Side-chain swaps in a nanobody against a Paenibacillus sigma factor

The target was a sigma factor, or possibly one domain of it, from an unclassified Paenibacillus: MNEMDIKPWLIRMSQGDEEAFRAVYDLTRDQAYGLIYYLAPNKQEVPDIMSEVYIELIKSLDNYEQGQKFSSWFNGLIIRQVRNWKRKSWLAKESYAGKGEGSIFRTASFGVGRSSIPPE

The starting binder was a nanobody: EVQLVESGGGLVQAGGSLRLSCAASGSISFFILPRWYRQAPGKQRELVASIFFDDTTSYVDSVKGRFTISRDNAENTLYLQMNSLKPEDTAVYYCWDYGFGLRGKDYWGQGTQVTVSS

In silico complex, binder last:
């Protein structure tokens, strides 16, 4: 990513400029895709995680300080979104797993969930 | 002010097809990160389909191979082609876009009812 090319677009994007968002997307999509693909547990989820990353970018851009390298700040955002995605996917799978595994006690399921699937 | 207006819902027999449309109005196109959601009675709203800036698409597992999201930039319109409809697809379908602008940046349509009879 060329830091000099993106900064004028980031300013316009923070002001609600749709054309600026399109420019920022074009300048950042390869970085986002590459890091998400590397980190994602299921490669079929990469497009969904990409969407979540750009929603969060729009929400969080006001927190970006112009003296900071955008590529580094954006990597941090991406990593957090992948982590959040993994947590949500795990919770959704757990809530739909209706067969015999769960314990109603947090420590028994959680603690026994941590010990009800004996890893040793 | 941007408004999203859905159309194309209705009553259809199982196995049938419907095409939903969502027209964006206002000053400028806002289909930046468009999605279709649906909400069945008594259930939470769920994501059905999304299409990204590069035309990459994603679908919930229950509709893969049956539903197709698309957009027409010239008409400023988002579509959901729904084939092989099942009673379980009965819901109010909403288009959604997360655009730029003022507080409350997401935009929702009013919804269109889809009812699939067996």
């Amino acid at each position: 990513m060329n830091e000099m090319d993106i900064k004028p677009w980031l300013i316009r994007m923070s002001q609600g400029d749709e054309e600026a968002f399109r420019a920022v997307y074009d300048l950042t999509r390869d970085q986002a895709y590459g890091l998400i693909y590397y980190l994602a547990p299921n490669k079929q989820e990469v497009p969904d995680i990409m969407s979540e990353v750009y929603i969060e970018l729009i929400k969080s851009l006001d927190n970006y300080e112009q003296g900071q390298k955008f590529s580094s700040w954006f990597n941090g955002l991406i990593i957090r979104q992948v982590r959040n995605w993994k947590r949500k996917s795990w919770l959704a799978k757990e809530s739909y797993a209706g067969k015999g595994e769960g314990s109603i006690f947090r420590t028994a399921s959680f603690g026994v969930g941590r010990s009800s699937i004996p890893p040793e | 002010e941007v408004q999203l207006v859905e159309s194309g819902g209705g009553l259809v027999q199982a196995g049938g097809s419907l095409r939903l449309s969502c027209a964006a109005s206002g000053s400028i196109s806002f289909f930046i990160l468009p999605r279709w959601y649906r909400q069945a009675p008594g259930k939470q709203r769920e994501l059905v389909a999304s299409i990204f800036f590069d035309d990459t698409t994603s679908y919930v597992d229950s509709v893969k191979g049956r539903f197709t999201i698309s957009r027409d930039n010239a008409e400023n319109t988002l579509y959901l082609q729904m084939n092989s409809l099942k009673p379980e697809d009965t819901a109010v379908y909403y288009c959604w876009d997360y655009g730029f602008g003022l507080r409350g940046k997401d935009y929702w349509g009013q919804g269109t009812q889809v009812t699939v009879s067996s």

The site lay mainly on target helices. Target F21, Y25, Y54, I55 and I58 offered a hydrophobic surface, accompanied by the charged E18, D48, E52 and K59. Numbering runs sequentially along each chain rather than by an antibody scheme, and every swap was in the binder. Nothing was measured in a lab, and all structures and effects were computed predictions.

Trial 1 made F30I in CDR1 and F53K in CDR2. F30 had grazed target E18, while F53 rested against target F21, R22 and Y25. Predicted affinity decreased from the start. No reliable pose emerged, but lysine may have been a poor substitute for a ring among aromatics and beside a positive charge.

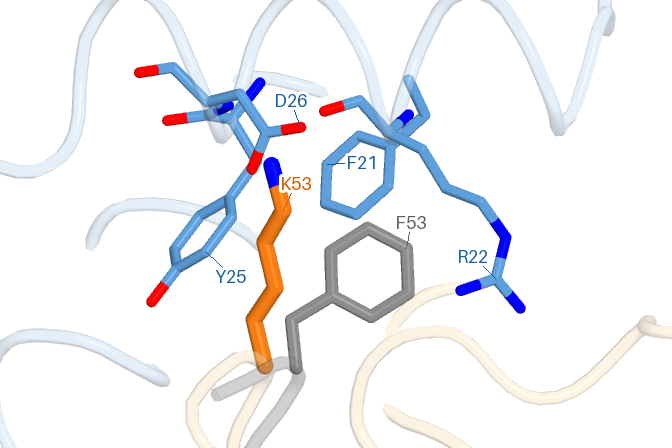
F53K near target F21, R22 and Y25, with the old side chain gray, the new one orange and target residues blue. These views use one predicted model apiece and draw its polar contacts as dashes; the discussion ignores those that don't recur across predictions.

Trial 2 paired S58R with G99S. S58 had hydrogen-bonded to target D48, and G99 had no lasting contact. The pair was predicted to be neutral. The pose was uncertain, though a long, positive arginine might also suit the acidic D48.

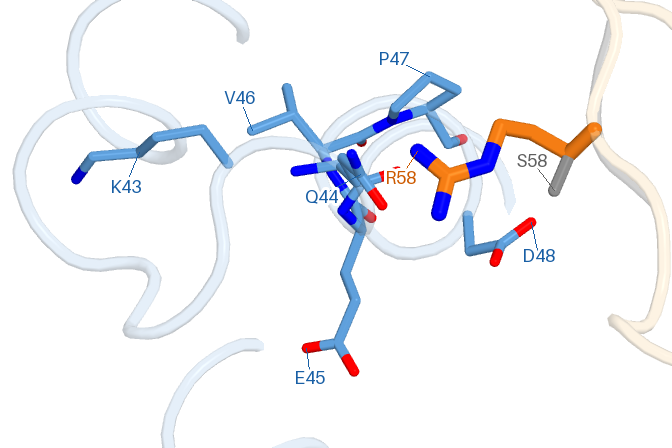
S58R near target Q44, P47 and D48.

Trial 3 combined S29N and F52P. S29 had brushed target E18, whereas F52 lay against target Y25, M50, S51 and Y54. Predicted affinity was about unchanged. Without a dependable pose, the contacts could not explain why losing the ring was tolerated.

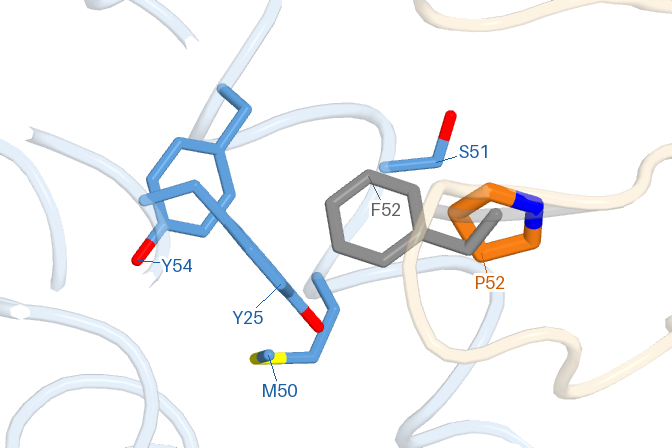
F52P near target Y25, M50, S51 and Y54.

Trial 4 replaced the same ring through F52V and added S50D, where serine had lightly touched target D48. The calculation disfavored this variant. Its placement was unclear, but repulsion between the two aspartates could have contributed.

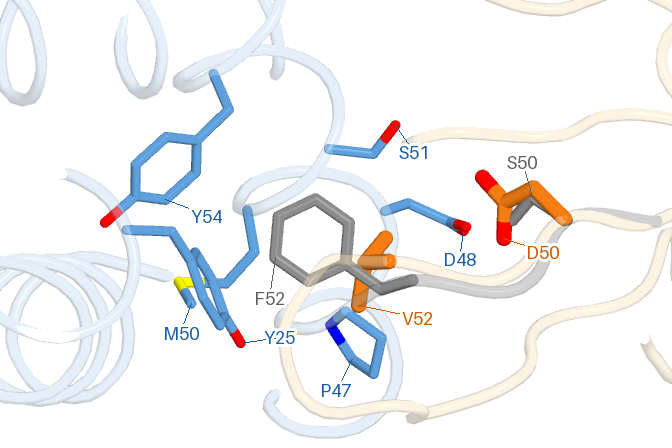
F52V and S50D near target Y25, D48 and Y54.

Trial 5 made S58G, at the hydrogen bond to target D48, and F100N in CDR3. F100 had nestled among target M13, G16, D17, E18, F21 and I58. The swaps were predicted to be deleterious, and no trustworthy pose resulted. A small polar amide probably filled that pocket poorly, although glycine may have shared the cost.

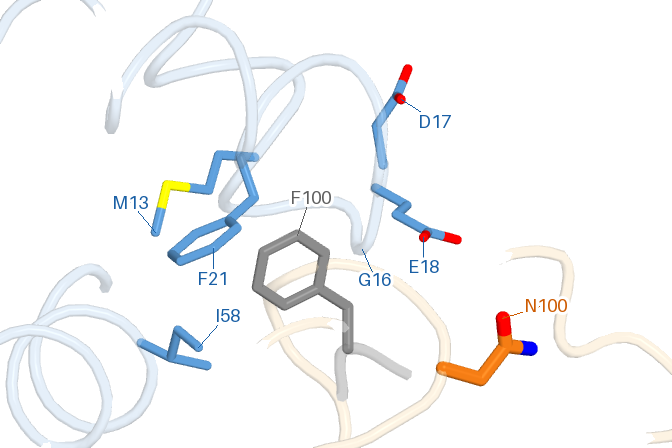
F100N near target M13, E18, F21 and I58.

Trial 6 tested F52E and S58L, changing the ring beside target Y25 and Y54 and the serine bonded to target D48. Predicted affinity was lower, so the start remained the running best. The geometry was unresolved, but a charge among aromatics and a hydrocarbon beside an acid were both plausible mismatches.

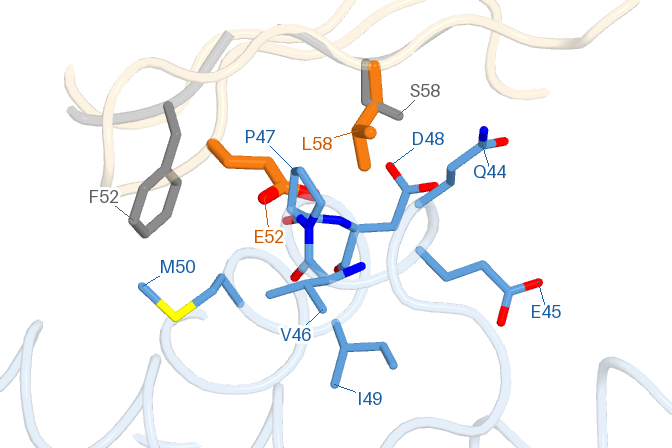
F52E and S58L near target P47, D48 and M50.

Trial 7 introduced Y98F and R103G in CDR3. Y98 had leaned on target I55, I58 and K59, and R103 had no regular partner. Predicted affinity increased, and both swaps entered the running best. F98 kept the same neighbors, while G103 stayed free of the target. In the shifted pose, binder D106 gained a salt bridge to target K59 and binder T56 left target P47. Dropping the hydroxyl may have suited the isoleucines, but neither swap was tested alone.

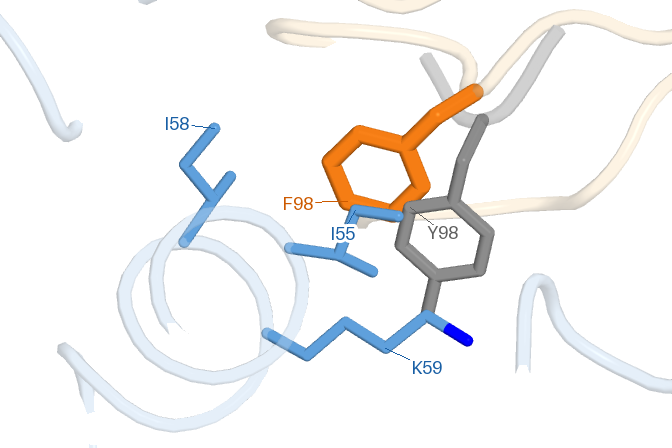
Y98F near target I55, I58 and K59.

Trial 8 made F30M and I32V. F30 now had no stable contact, and I32 only skimmed target E18 and F21. The predicted effect was neutral, and the pair was not kept. M30 remained unengaged, V32 settled against E18 and F21, and binder S29 gained a hydrogen bond to target E18 as the pose moved. Added contacts evidently did not guarantee a gain.

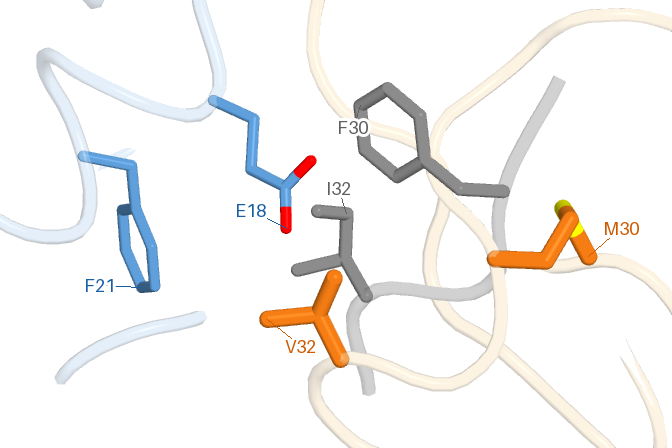
I32V and F30M near target E18 and F21.

Trial 9 joined F30W, at that unengaged position, with F52S, whose ring had met target Y25, S51 and Y54. Predicted affinity fell below the running best. The model gave no firm pose, and either lost packing or the bulk of tryptophan could have been responsible.

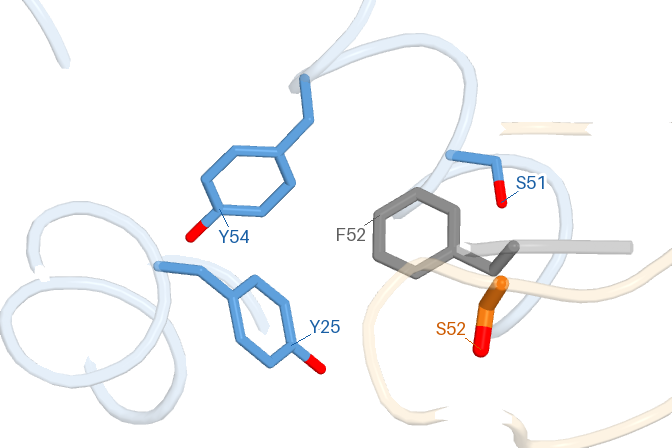
F52S near target Y25, S51 and Y54.

Trial 10 combined D54S and G104A. D54 had hydrogen-bonded to target Y25, and G104 just reached target K59. The pair was disfavored by the calculation and could not be placed reliably. Serine may have been too short for the bond, or alanine may have restricted CDR3.

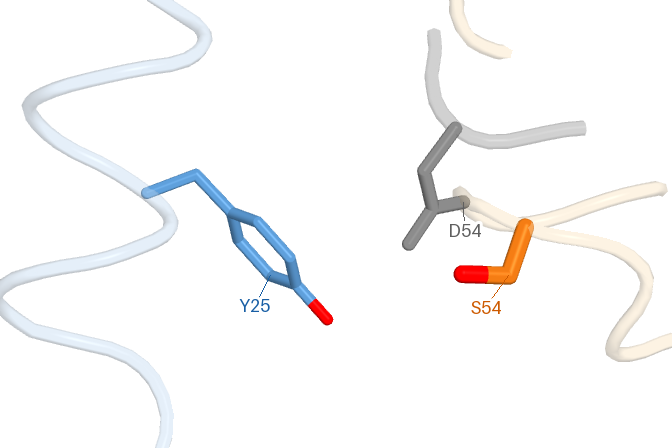
D54S near target Y25.

Trial 11 made R35L and D54E. R35 had formed a salt bridge with target E52 and a hydrogen bond to target S51, while D54 bonded to target Y25. Predicted affinity decreased sharply. New contacts were uncertain, but leucine could supply neither of arginine's polar interactions, a likely cost.

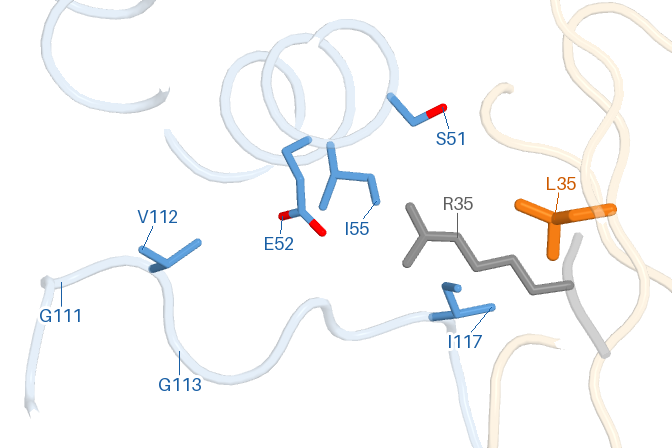
R35L near target S51, E52 and I55.

Trial 12 paired F30M with D106E. F30 lacked a steady partner, and D106 was bridged to target K59. Predicted affinity held about level, leaving the running best in place. M30 made no lasting contact, and E106 preserved the bridge through a shift in pose, suggesting that either acid could serve.

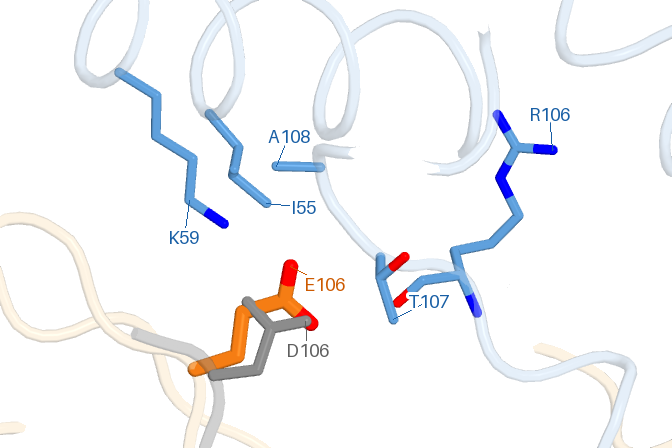
D106E near target I55, K59 and R106.

Trial 13 tried F30Q at the free position and R35E at the arginine facing target S51 and E52. This was predicted to be strongly deleterious. No clear pose was found, but reversing the charge probably turned attraction to E52 into repulsion.

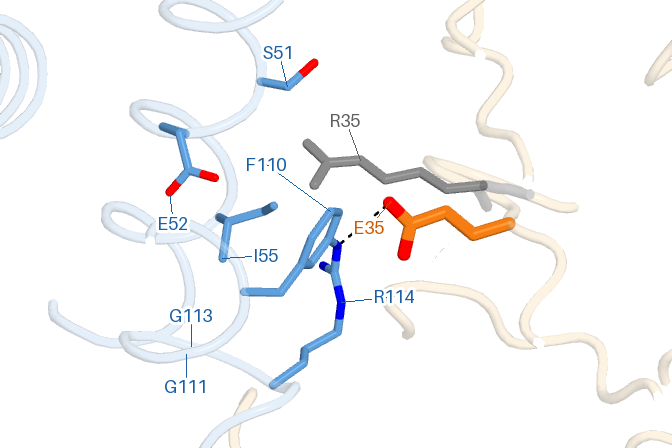
R35E near target S51, E52 and I55.

Trial 14 changed the same two residues, one free and one bridged to target E52, with F30L and R35L. Predicted affinity was far lower, and the pose was again doubtful. Three large losses with different accompanying swaps pointed to the removal of R35 as the common cause.

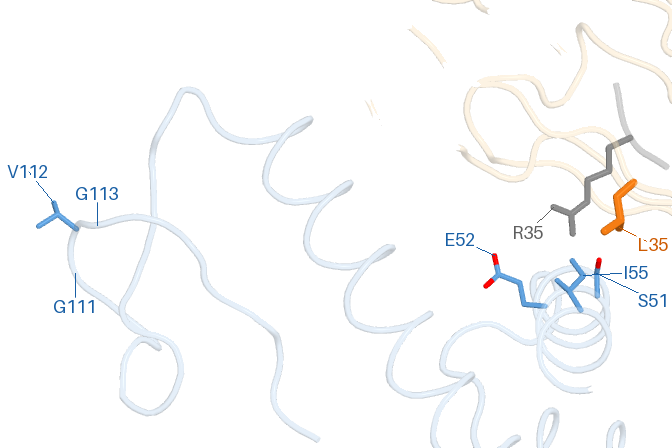
R35L alongside target S51, E52 and I55.

Trial 15 made F30M and P34M in CDR1, where neither old residue had touched the target consistently. The calculation strongly favored the pair, and it joined the running best. Neither methionine made a steady contact, but the pose shifted. Binder S29 hydrogen-bonded to target E18, and binder F31 met target E18 and F21. Binder R35, W96 and D106 lost their respective links to target S51, I55 and K59. Since F30M had appeared in two neutral variants, P34M was the likelier cause, perhaps because removing proline let the loop rearrange.

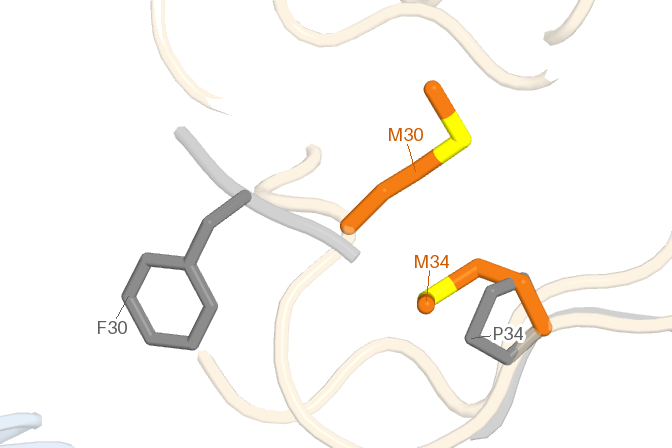
F30M and P34M, with no target residue near enough to draw.

Trial 16 combined I32V and G99D. I32 had rested on target F21 and I58, while G99 had no persistent contact. The swaps were predicted to be beneficial and were carried forward. V32 kept both neighbors and D99 found no steady partner. With another shift in pose, binder M30 took over target E18 and F21 from binder F31, which also left target R22. Loop adjustment may explain the gain, which could not be assigned to either swap.

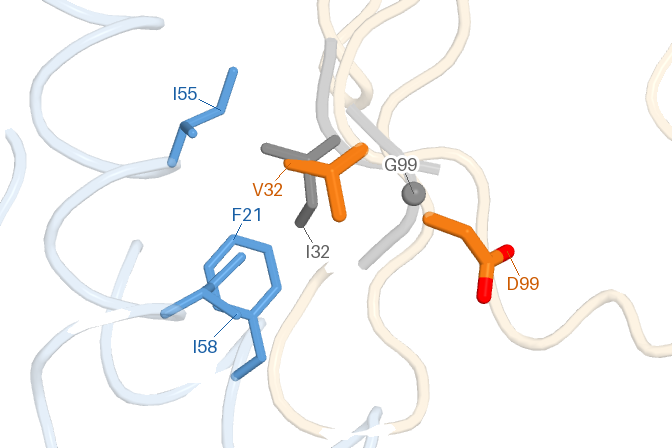
I32V and G99D near target F21, I55 and I58.

Trial 17 introduced F53V and F98R. F53 had lain against target F21 and Y25, and F98 against target I55, I58 and K59. Predicted affinity dropped steeply, with no credible pose. Two rings were lost at once, and arginine probably suited neither the isoleucines nor the positive lysine.

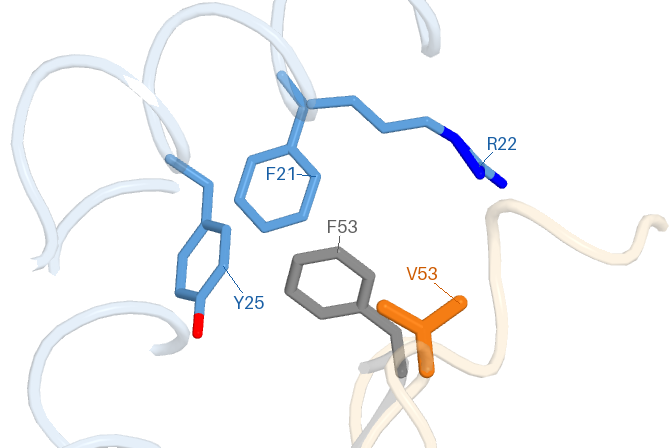
F53V near target F21, R22 and Y25.

Trial 18 made V32E and L33Y. V32 had contacted target F21 and I58, and L33 target S51 and I55. The variant was heavily disfavored by the calculation. In a different pose, E32 hydrogen-bonded to S51 and touched I55, while Y33 lay on I58. Added charge, added bulk or both probably displaced CDR1 from its hydrophobic seat.

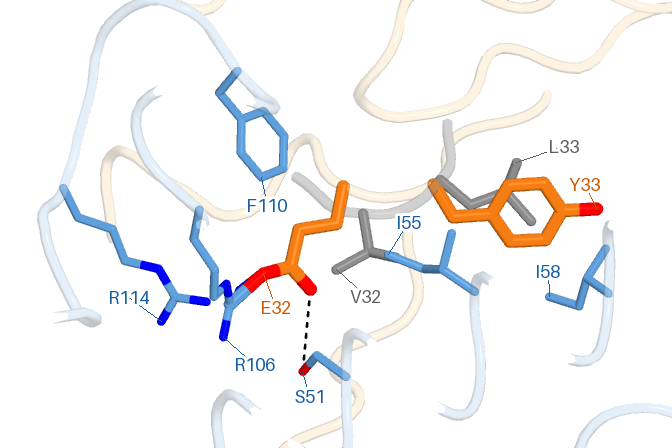
V32E and L33Y near target S51, I55 and I58.

The overall best came from trial 16 and carried F30M, I32V, P34M, Y98F, G99D and R103G, with far higher predicted affinity than the start: EVQLVESGGGLVQAGGSLRLSCAASGSISMFVLMRWYRQAPGKQRELVASIFFDDTTSYVDSVKGRFTISRDNAENTLYLQMNSLKPEDTAVYYCWDFDFGLGGKDYWGQGTQVTVSS

Its confidently modelled interface included binder T56 on target P47 and binder W96 on target I55 once more. Binder framework residues Q44, R45 and W108 also reached target G102, P119 and P118, respectively.

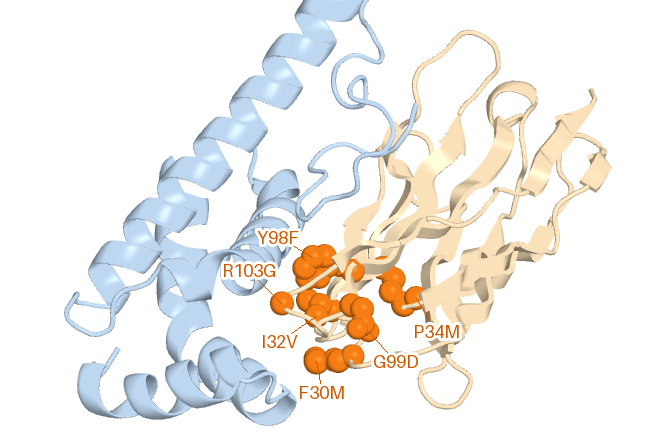
The final complex, with the target pale blue, the binder pale orange and side chains that differ from the start as orange spheres.

Overall, the predictions favored a binder that covered target F21, Y25, I55 and I58 with hydrophobic side chains: phenylalanines at 53, 98 and 100, modest aliphatic residues at 32 and 33, and methionine at 30. Among polar contacts, binder R35 opposite target E52 had the strongest support, alongside hydrogen bonds from binder S29, D54 and S58. Binder F52 also covered the site, although variants with proline there or arginine at 58 were tolerated. Methionine at 34 and aspartate at 99 belonged to favored designs despite making no steady contact.

With the caution that swaps always came in pairs, the predictions argued against removing R35, replacing D54, or putting charged or small polar side chains at binder positions 32, 52, 53, 98 and 100.